Tuning a minibinder against phosphinothricin N-acetyltransferase

Target, phosphinothricin N-acetyltransferase from Limosilactobacillus: MTIKFELATNKDLPKIVEIYNEAIPTHQSTADLEPITIDDRIDWFNSFDDTHPIWLIKANDETVGWVALEQMYGRAAYQKSAEIAIYLSPNGQGKGIGPQAIQFLKDQAKELGLKAIAAYVLSQNLPSRKMFERSGFAEWGHLPKVCIFDDIERDIYIYGYHPND

Starting binder, 88 residues: MEPTDEELEAMARRAEEEGARLVQEIETDDDGRTVAVAYFVDEDSPDYDPDNPPGSGAAIGVFRSTDPAYVRRVYARLIRLYLRARRR

This is the structural model for those sequences.
Amino acid sequence: MTIKFELATNKDLPKIVEIYNEAIPTHQSTADLEPITIDDRIDWFNSFDDTHPIWLIKANDETVGWVALEQMYGRAAYQKSAEIAIYLSPNGQGKGIGPQAIQFLKDQAKELGLKAIAAYVLSQNLPSRKMFERSGFAEWGHLPKVCIFDDIERDIYIYGYHPND
Amino acid sequence: MEPTDEELEAMARRAEEEGARLVQEIETDDDGRTVAVAYFVDEDSPDYDPDNPPGSGAAIGVFRSTDPAYVRRVYARLIRLYLRARRR
């Protein structure tokens, strides 16, 4: 299985949204509760730049996910920080792609001059929590009971990494 | 010897003009060694080979090494230059 990281273009936005929407009903990866539209994400896509890129993940020339170094909080003091996004379609899960994507992001953040990268992980998403812990991320924060899914309160864990330490 | 920023910028501008995509992947060479590859490829070209995109006539600026740090540095420089070219 050949894994490729391809810098995304505007043509890829429908597939990015499709993969994101597949995660919504799982209640594991995103705090959005309803599907989003392509139009909802045009400005978000155009916000990516040369230090905060977004990539497709391709396995055997098929798009199976996407990864991004997103703008963190949108304030100037955070310009050397990024929030990690990793989304895999169901057929890209359970194949070791997640850890490879994290390593790719760590390496790229270093080369792009980012000083801090952080992931926000829902407390019930045990696979993702273990994956970040095993990938050298430290717990930087814990936000208790900040999300609600079907009347169930969930926490957010913040996992952080400094590429140049 | 790493390419100059002028060489990479010229590749990035050409790639943007042609609609080529910037890719990083891992290959296995004939001796079973892991090789990191960064390249531009026009997936819409009649010369595109999905089984070997960086070896096809659709590829622009192929960087291949058994030293993956070299390829990652070049790829990051290309990201910056390609995105700047795309914004113009």

The binder's first strand pairs with the target's N-terminal strand around K4 to L7. Its second helix lies across target W55, F104 and Q108, with acidic target residues at either end: D107 and E111 on one side, D49 and D50 on the other. All structures and binding outcomes here come from computation, not measurement. Mutations are always in the binder, and each variant is built on and compared with the parent, the best design so far.

1. L22T+I26M+R80P. L22 pairs its backbone with target L7 and packs against it, I26 grazes target I3, and R80 rests on target D50. With these mutations, the binder likely ranks far below the parent. No reliable bound arrangement emerges. Proline inside a helix removes a backbone hydrogen bond, so R80P is the natural suspect, though the strand mutations may contribute.

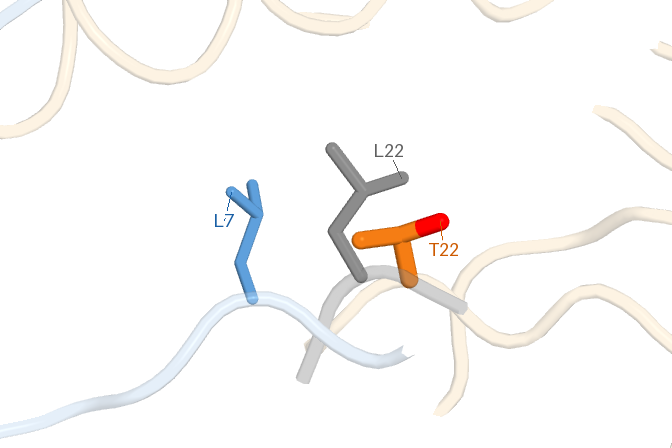
L22T beside target L7, with the old side chain in gray, the new one in orange and the target in blue. Each close-up shows one of several predicted models, with close polar atoms joined by dashes; the discussion ignores those that don't recur across predictions.

2. P53L+Y75Q. The binder's P53 only brushes target K4, while Y75 hydrogen-bonds to target W55 and the F5 backbone and packs against W55, F104 and Q108. If I had to sum up the prediction, it'd be much worse. The binder finds no convincing placement. Either losing the tyrosine's contacts or freeing a proline-stiffened loop could be responsible.

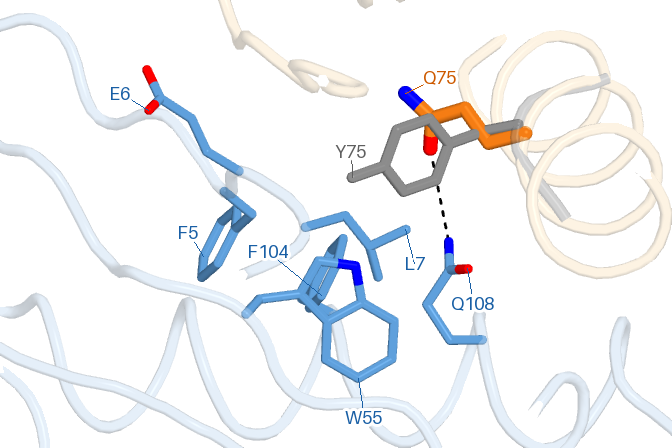
Y75Q with target F5, W55, F104 and Q108.

3. Q24H+P53Y. Q24 pairs with the backbone of target F5 and lies against F104; binder P53 sits at the fringe, by target K4. This variant is a drop, predicted to bind far worse. Its docking is uncertain, leaving no contacts to interpret. A polar ring may suit target F104 poorly, but this is also another loss of the loop proline.

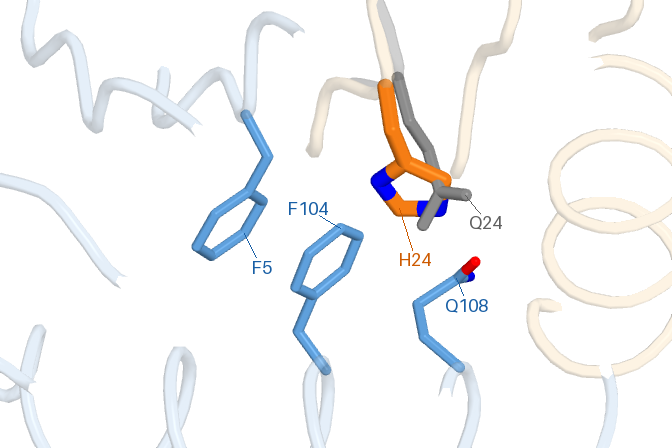
Q24H near target F5, F104 and Q108.

4. R21L+V23F+L83K. R21 forms salt bridges with target E6 and D12, V23 packs on target K4 and E6, and L83 touches target L7, D49 and D50. The modelled complex seems much more loosely bound. It has no trustworthy geometry, plausibly because the mutations together remove charge pairing, crowd the strand and put a charge beside a target leucine.

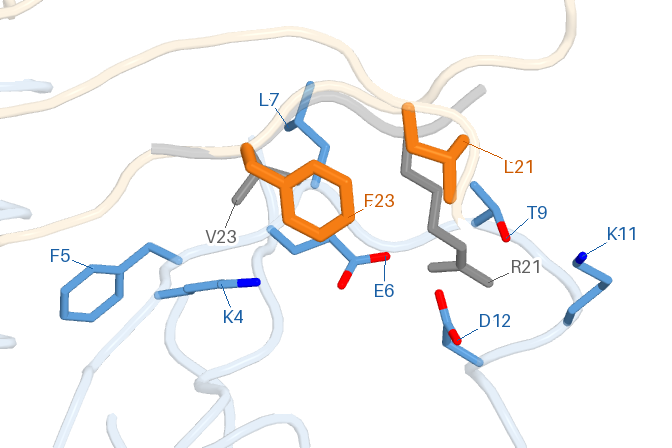
R21L and V23F with target K4, E6, T9 and D12.

5. Q24M+I79V. Q24 contacts target F5 and F104, and I79 packs on target P53 and W55. Carrying this pair, the binder is predicted to bind better than the parent, and both mutations go forward. M24 keeps the same contacts, while V79 touches the target only lightly. Binder E25 gains a salt bridge to target K4, although E43 loses one to target K58. Flexible, nonpolar methionine probably suits the face of F104 better than an amide does, but its effect can't be separated from the valine's.

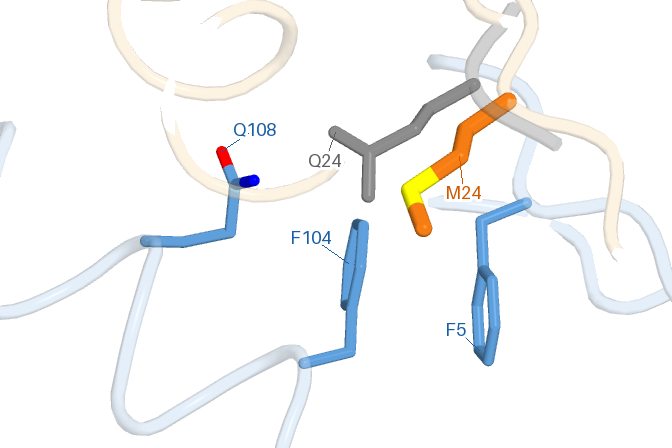
Q24M alongside target F5, F104 and Q108.

6. M24H+E25K+E43D. M24 lies on target F104, E25 bridges to target K4, and E43 sits near the like-charged target E6. Compared with the parent, this combination produces much looser predicted binding. H24 retains the contacts and D43 leaves the interface, but K25 loses the salt bridge and binder I26 unpairs from target I3. Setting lysine against lysine may fray the strand pairing. Histidine at 24 has also now appeared in two poor variants.

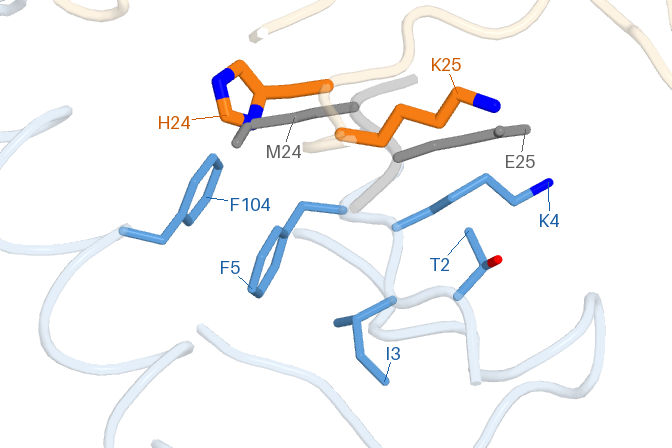
M24H and E25K facing target I3, K4, F5 and F104.

7. R21K+M24W. R21 bridges to target E6 and D12 and hydrogen-bonds to the L7 backbone; M24 packs on target F104. The binder likely ranks well below the parent, by a large margin. K21 keeps its salt bridges, but loses the hydrogen bond and approaches the positive target K58. W24 adds packing on target F5, yet binder E25 and E27 come away from target T2. Tryptophan may be too bulky for the strands to lie snugly.

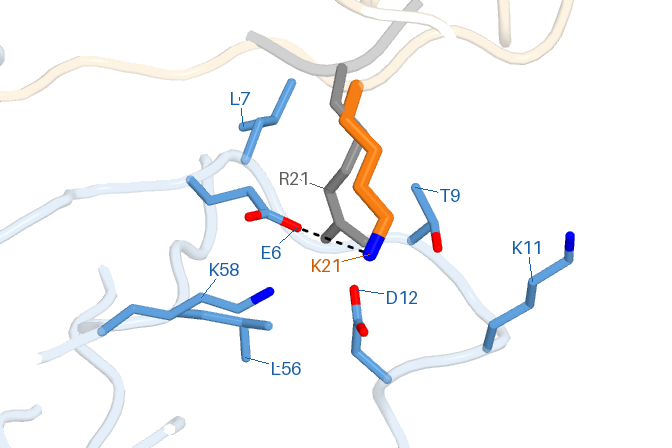
R21K among target E6, L7, D12 and K58.

8. L22Y+E25S. L22 pairs with the backbone of target L7, and E25 packs on target T2 and K4, forming a salt bridge with the lysine. In a word, the prediction is worse. Y22 adds packing on L7, while S25 still touches K4 but cannot offer it a negative charge. The missing salt bridge is my best guess for the decline.

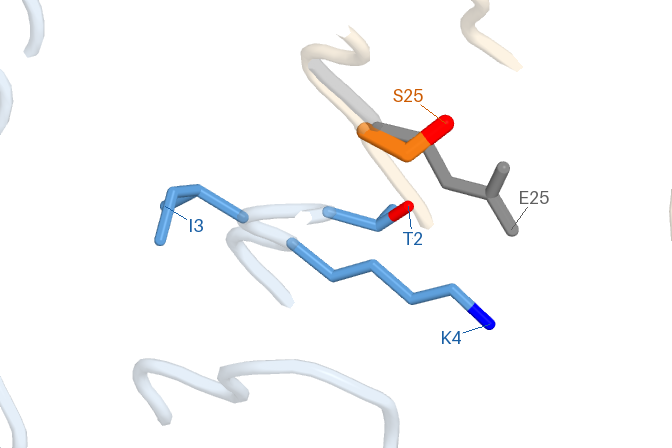
E25S opposite target T2, I3 and K4.

9. E27K+F63Y+P68V. E27 packs on target T2, and neither F63 nor P68 has a lasting target contact. This variant is a keeper, predicted to bind better, and it becomes the parent. K27 merely skims target M1 and T2, while Y63 and V68 stay off the interface. Contacts don't explain the gain, which might arise within the binder's own fold.

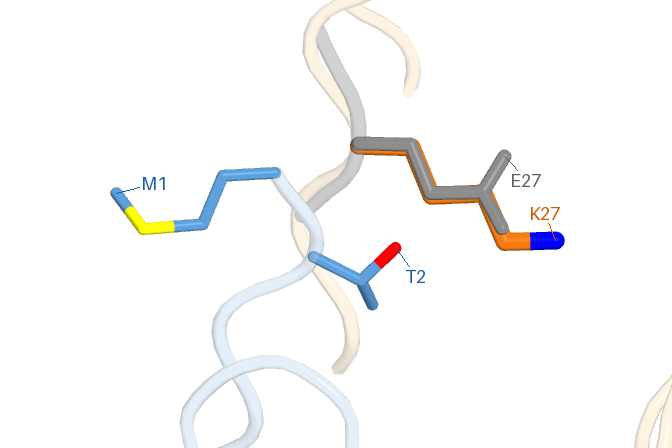
E27K next to target M1 and T2.

10. L22H+Y75N. L22 pairs with target L7, while Y75 hydrogen-bonds to target F5 and W55 and packs on W55, F104 and Q108. The modelled complex seems more tightly bound, so both mutations are kept. Surprisingly, H22 and N75 make only glancing contacts. Instead, the backbone of binder A76 hydrogen-bonds to target Q108, and V79 packs on target L7 and Q108. Removing the ring may let the helix settle closer. Since Y75Q accompanied a large loss in variant 2, any such benefit probably depends on the replacement or the surrounding mutations.

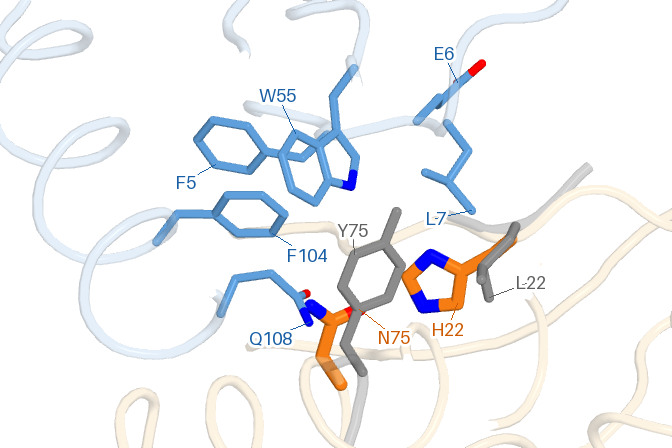
Y75N and L22H with target F5, L7, W55, F104 and Q108.

11. K27D+N75Y. K27 lightly touches target M1 and T2, as N75 does target F104 and Q108. Carrying these, the binder is expected to bind far worse than the parent. D27 hydrogen-bonds to T2 and the restored tyrosine packs on target W55, F104 and Q108, but binder A76 and V79 lose their hold on Q108. That fits the idea of the ring propping the helix away, though K27D may share the blame.

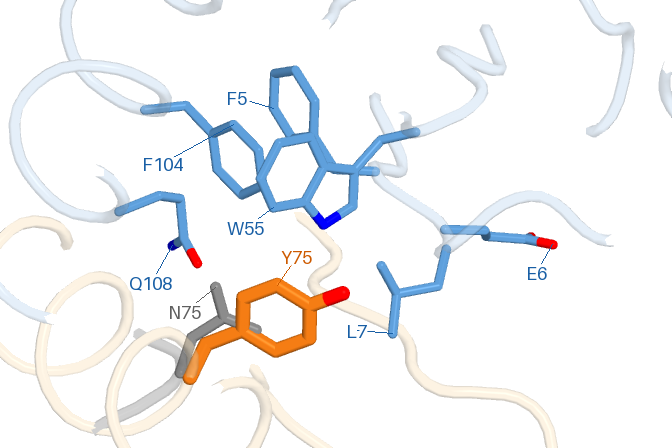
N75Y beside target W55, F104 and Q108.

12. R72A+L83I. R72 packs on target Q103 and D107, with a salt bridge to D107, and L83 lies on target D50 and P53. Against the parent, the pair produces far looser predicted binding. A72 still touches D107 and its backbone bonds to target Q108, while I83 shifts toward target L7 and D49. Binder T28, R77 and V79 lose contacts with target M1, E111 and Q108, respectively. Without the salt bridge, the binder may sit differently.

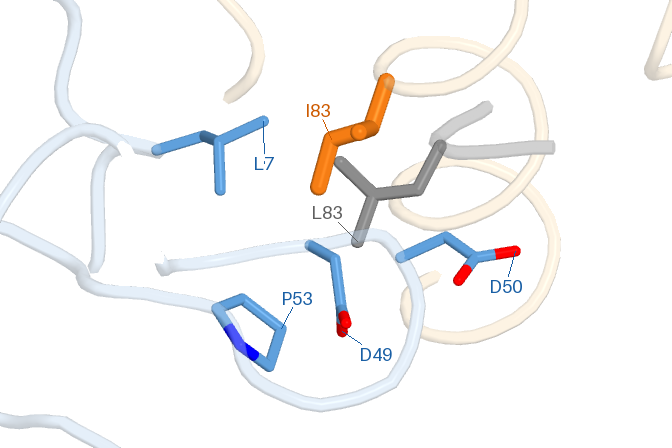
L83I with target L7, D49, D50 and P53.

13. E25Q+R72A. E25 and R72 form salt bridges with target K4 and D107, respectively. With both replaced, the binder likely ranks far beneath the parent. Q25 packs on target T2 and K4, and A72 on D107, but neither is charged. The contacts of binder T28, R77 and V79 that vanished in variant 12 vanish again, pointing to the shared R72A.

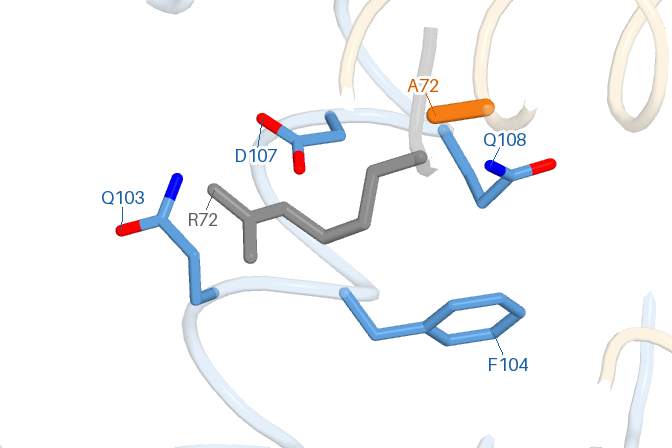
R72A near target Q103, F104, D107 and Q108.

14. T28F+E43D+R72H. T28 pairs with the backbone of target M1, E43 is close to target E6, and R72 bridges to target D107. My summary of the prediction would be much worse. F28 has no stable contact, and D43 finds a salt bridge with target K11. H72 hydrogen-bonds to target D107 and Q108, but binder R80 loses its bridge to target E111. A short, mostly neutral histidine seems a poor substitute for arginine, and the strand's end has lost its pairing too.

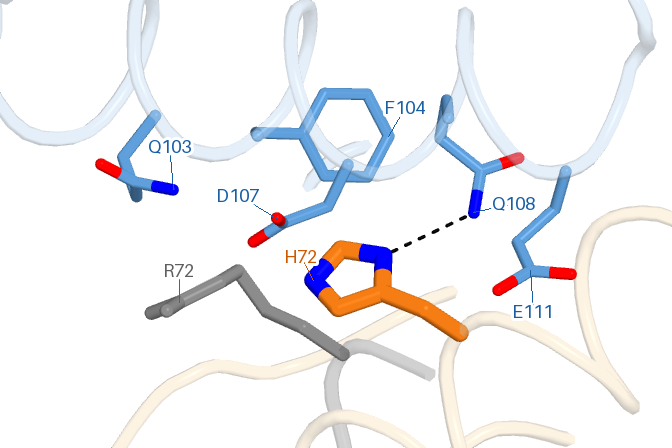
R72H with target F104, D107, Q108 and E111.

15. K27D+R72A. K27 grazes target M1 and T2, while R72 holds target Q103 and D107. This one is a drop, with far weaker predicted binding. D27 bonds to T2, but the D107 salt bridge goes, along with the same T28, R77 and V79 contacts as before. R72A has now fared badly with three different partners, which suggests the arginine matters, even though it is never changed alone.

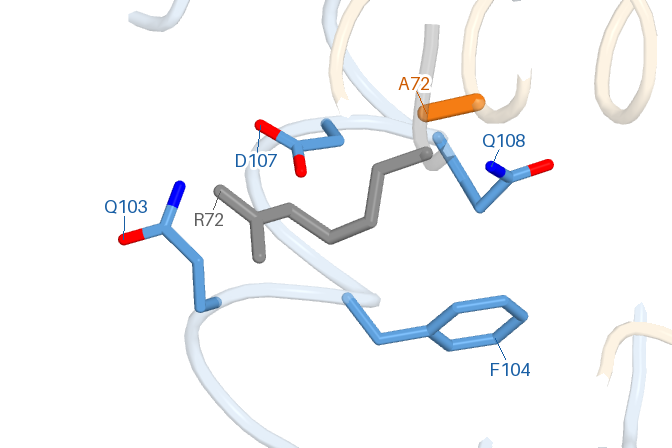
R72A facing target Q103, F104, D107 and Q108.

16. L83I+R87N. L83 packs on target D50 and P53, and R87 forms a salt bridge with D50. The predicted complex seems far more loosely bound. I83 keeps its contacts and adds target L7, whereas N87 hardly reaches D50. Losing that charge pair probably releases the helix's end, and beta-branched isoleucine is also less comfortable in a helix than leucine.

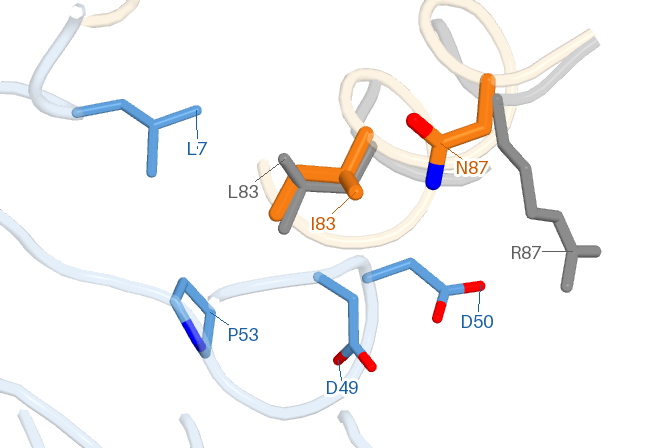
L83I and R87N around target L7, D49, D50 and P53.

17. M24V+I26V+K27V. M24 and I26 pair with the backbones of target F5 and I3, M24 also packs on target F104, and K27 brushes target M1 and T2. Carrying three valines here, the binder is predicted to bind much worse than the parent. No dependable complex forms in the model. Valine generally suits strands, so the trouble may be short side chains, particularly the loss of methionine's reach toward F104.

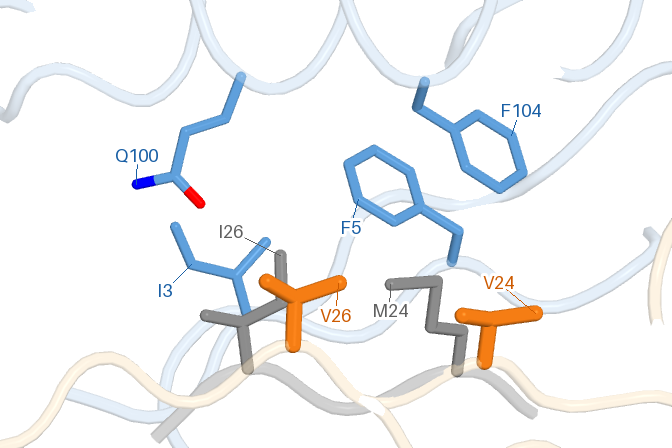
I26V and M24V with target I3, F5, Q100 and F104.

The best design overall is variant 10, predicted to bind far better than the start. It carries L22H+Q24M+E27K+F63Y+P68V+Y75N+I79V, and its modelled interface is a confident one.

Final binder: MEPTDEELEAMARRAEEEGARHVMEIKTDDDGRTVAVAYFVDEDSPDYDPDNPPGSGAAIGVYRSTDVAYVRRVNARLVRLYLRARRR

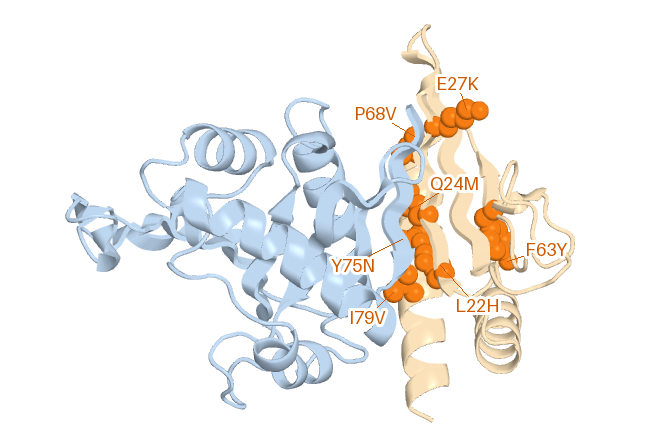
The final complex, with the target in pale blue, the binder in pale orange and side chains that differ from the start as orange spheres.

So what does this target want? The predictions favor an extended strand pairing, with binder positions 24, 26 and 28 bonded to the backbones of target F5, I3 and M1. Position 24 does best with a flexible, nonpolar methionine against target F104, and position 25 with a negative charge opposite target K4.

Along the helix, they favor arginines at 72, 80 and 87, facing target D107, E111 and D50. Between those, small residues at 75, 76 and 79 appear to let the helix approach target Q108, while Y82 covers target L7 and L83 rests on target D50 and P53.

The predictions argue against removing those salt bridges, putting proline in the helix, placing histidine, tryptophan or valine at 24, using aspartate at 27, or restoring tyrosine at 75. Every variant combines mutations, so these preferences are inferences. Several poor variants add local contacts while losing others farther away, so judge a mutation by how the whole binder sits.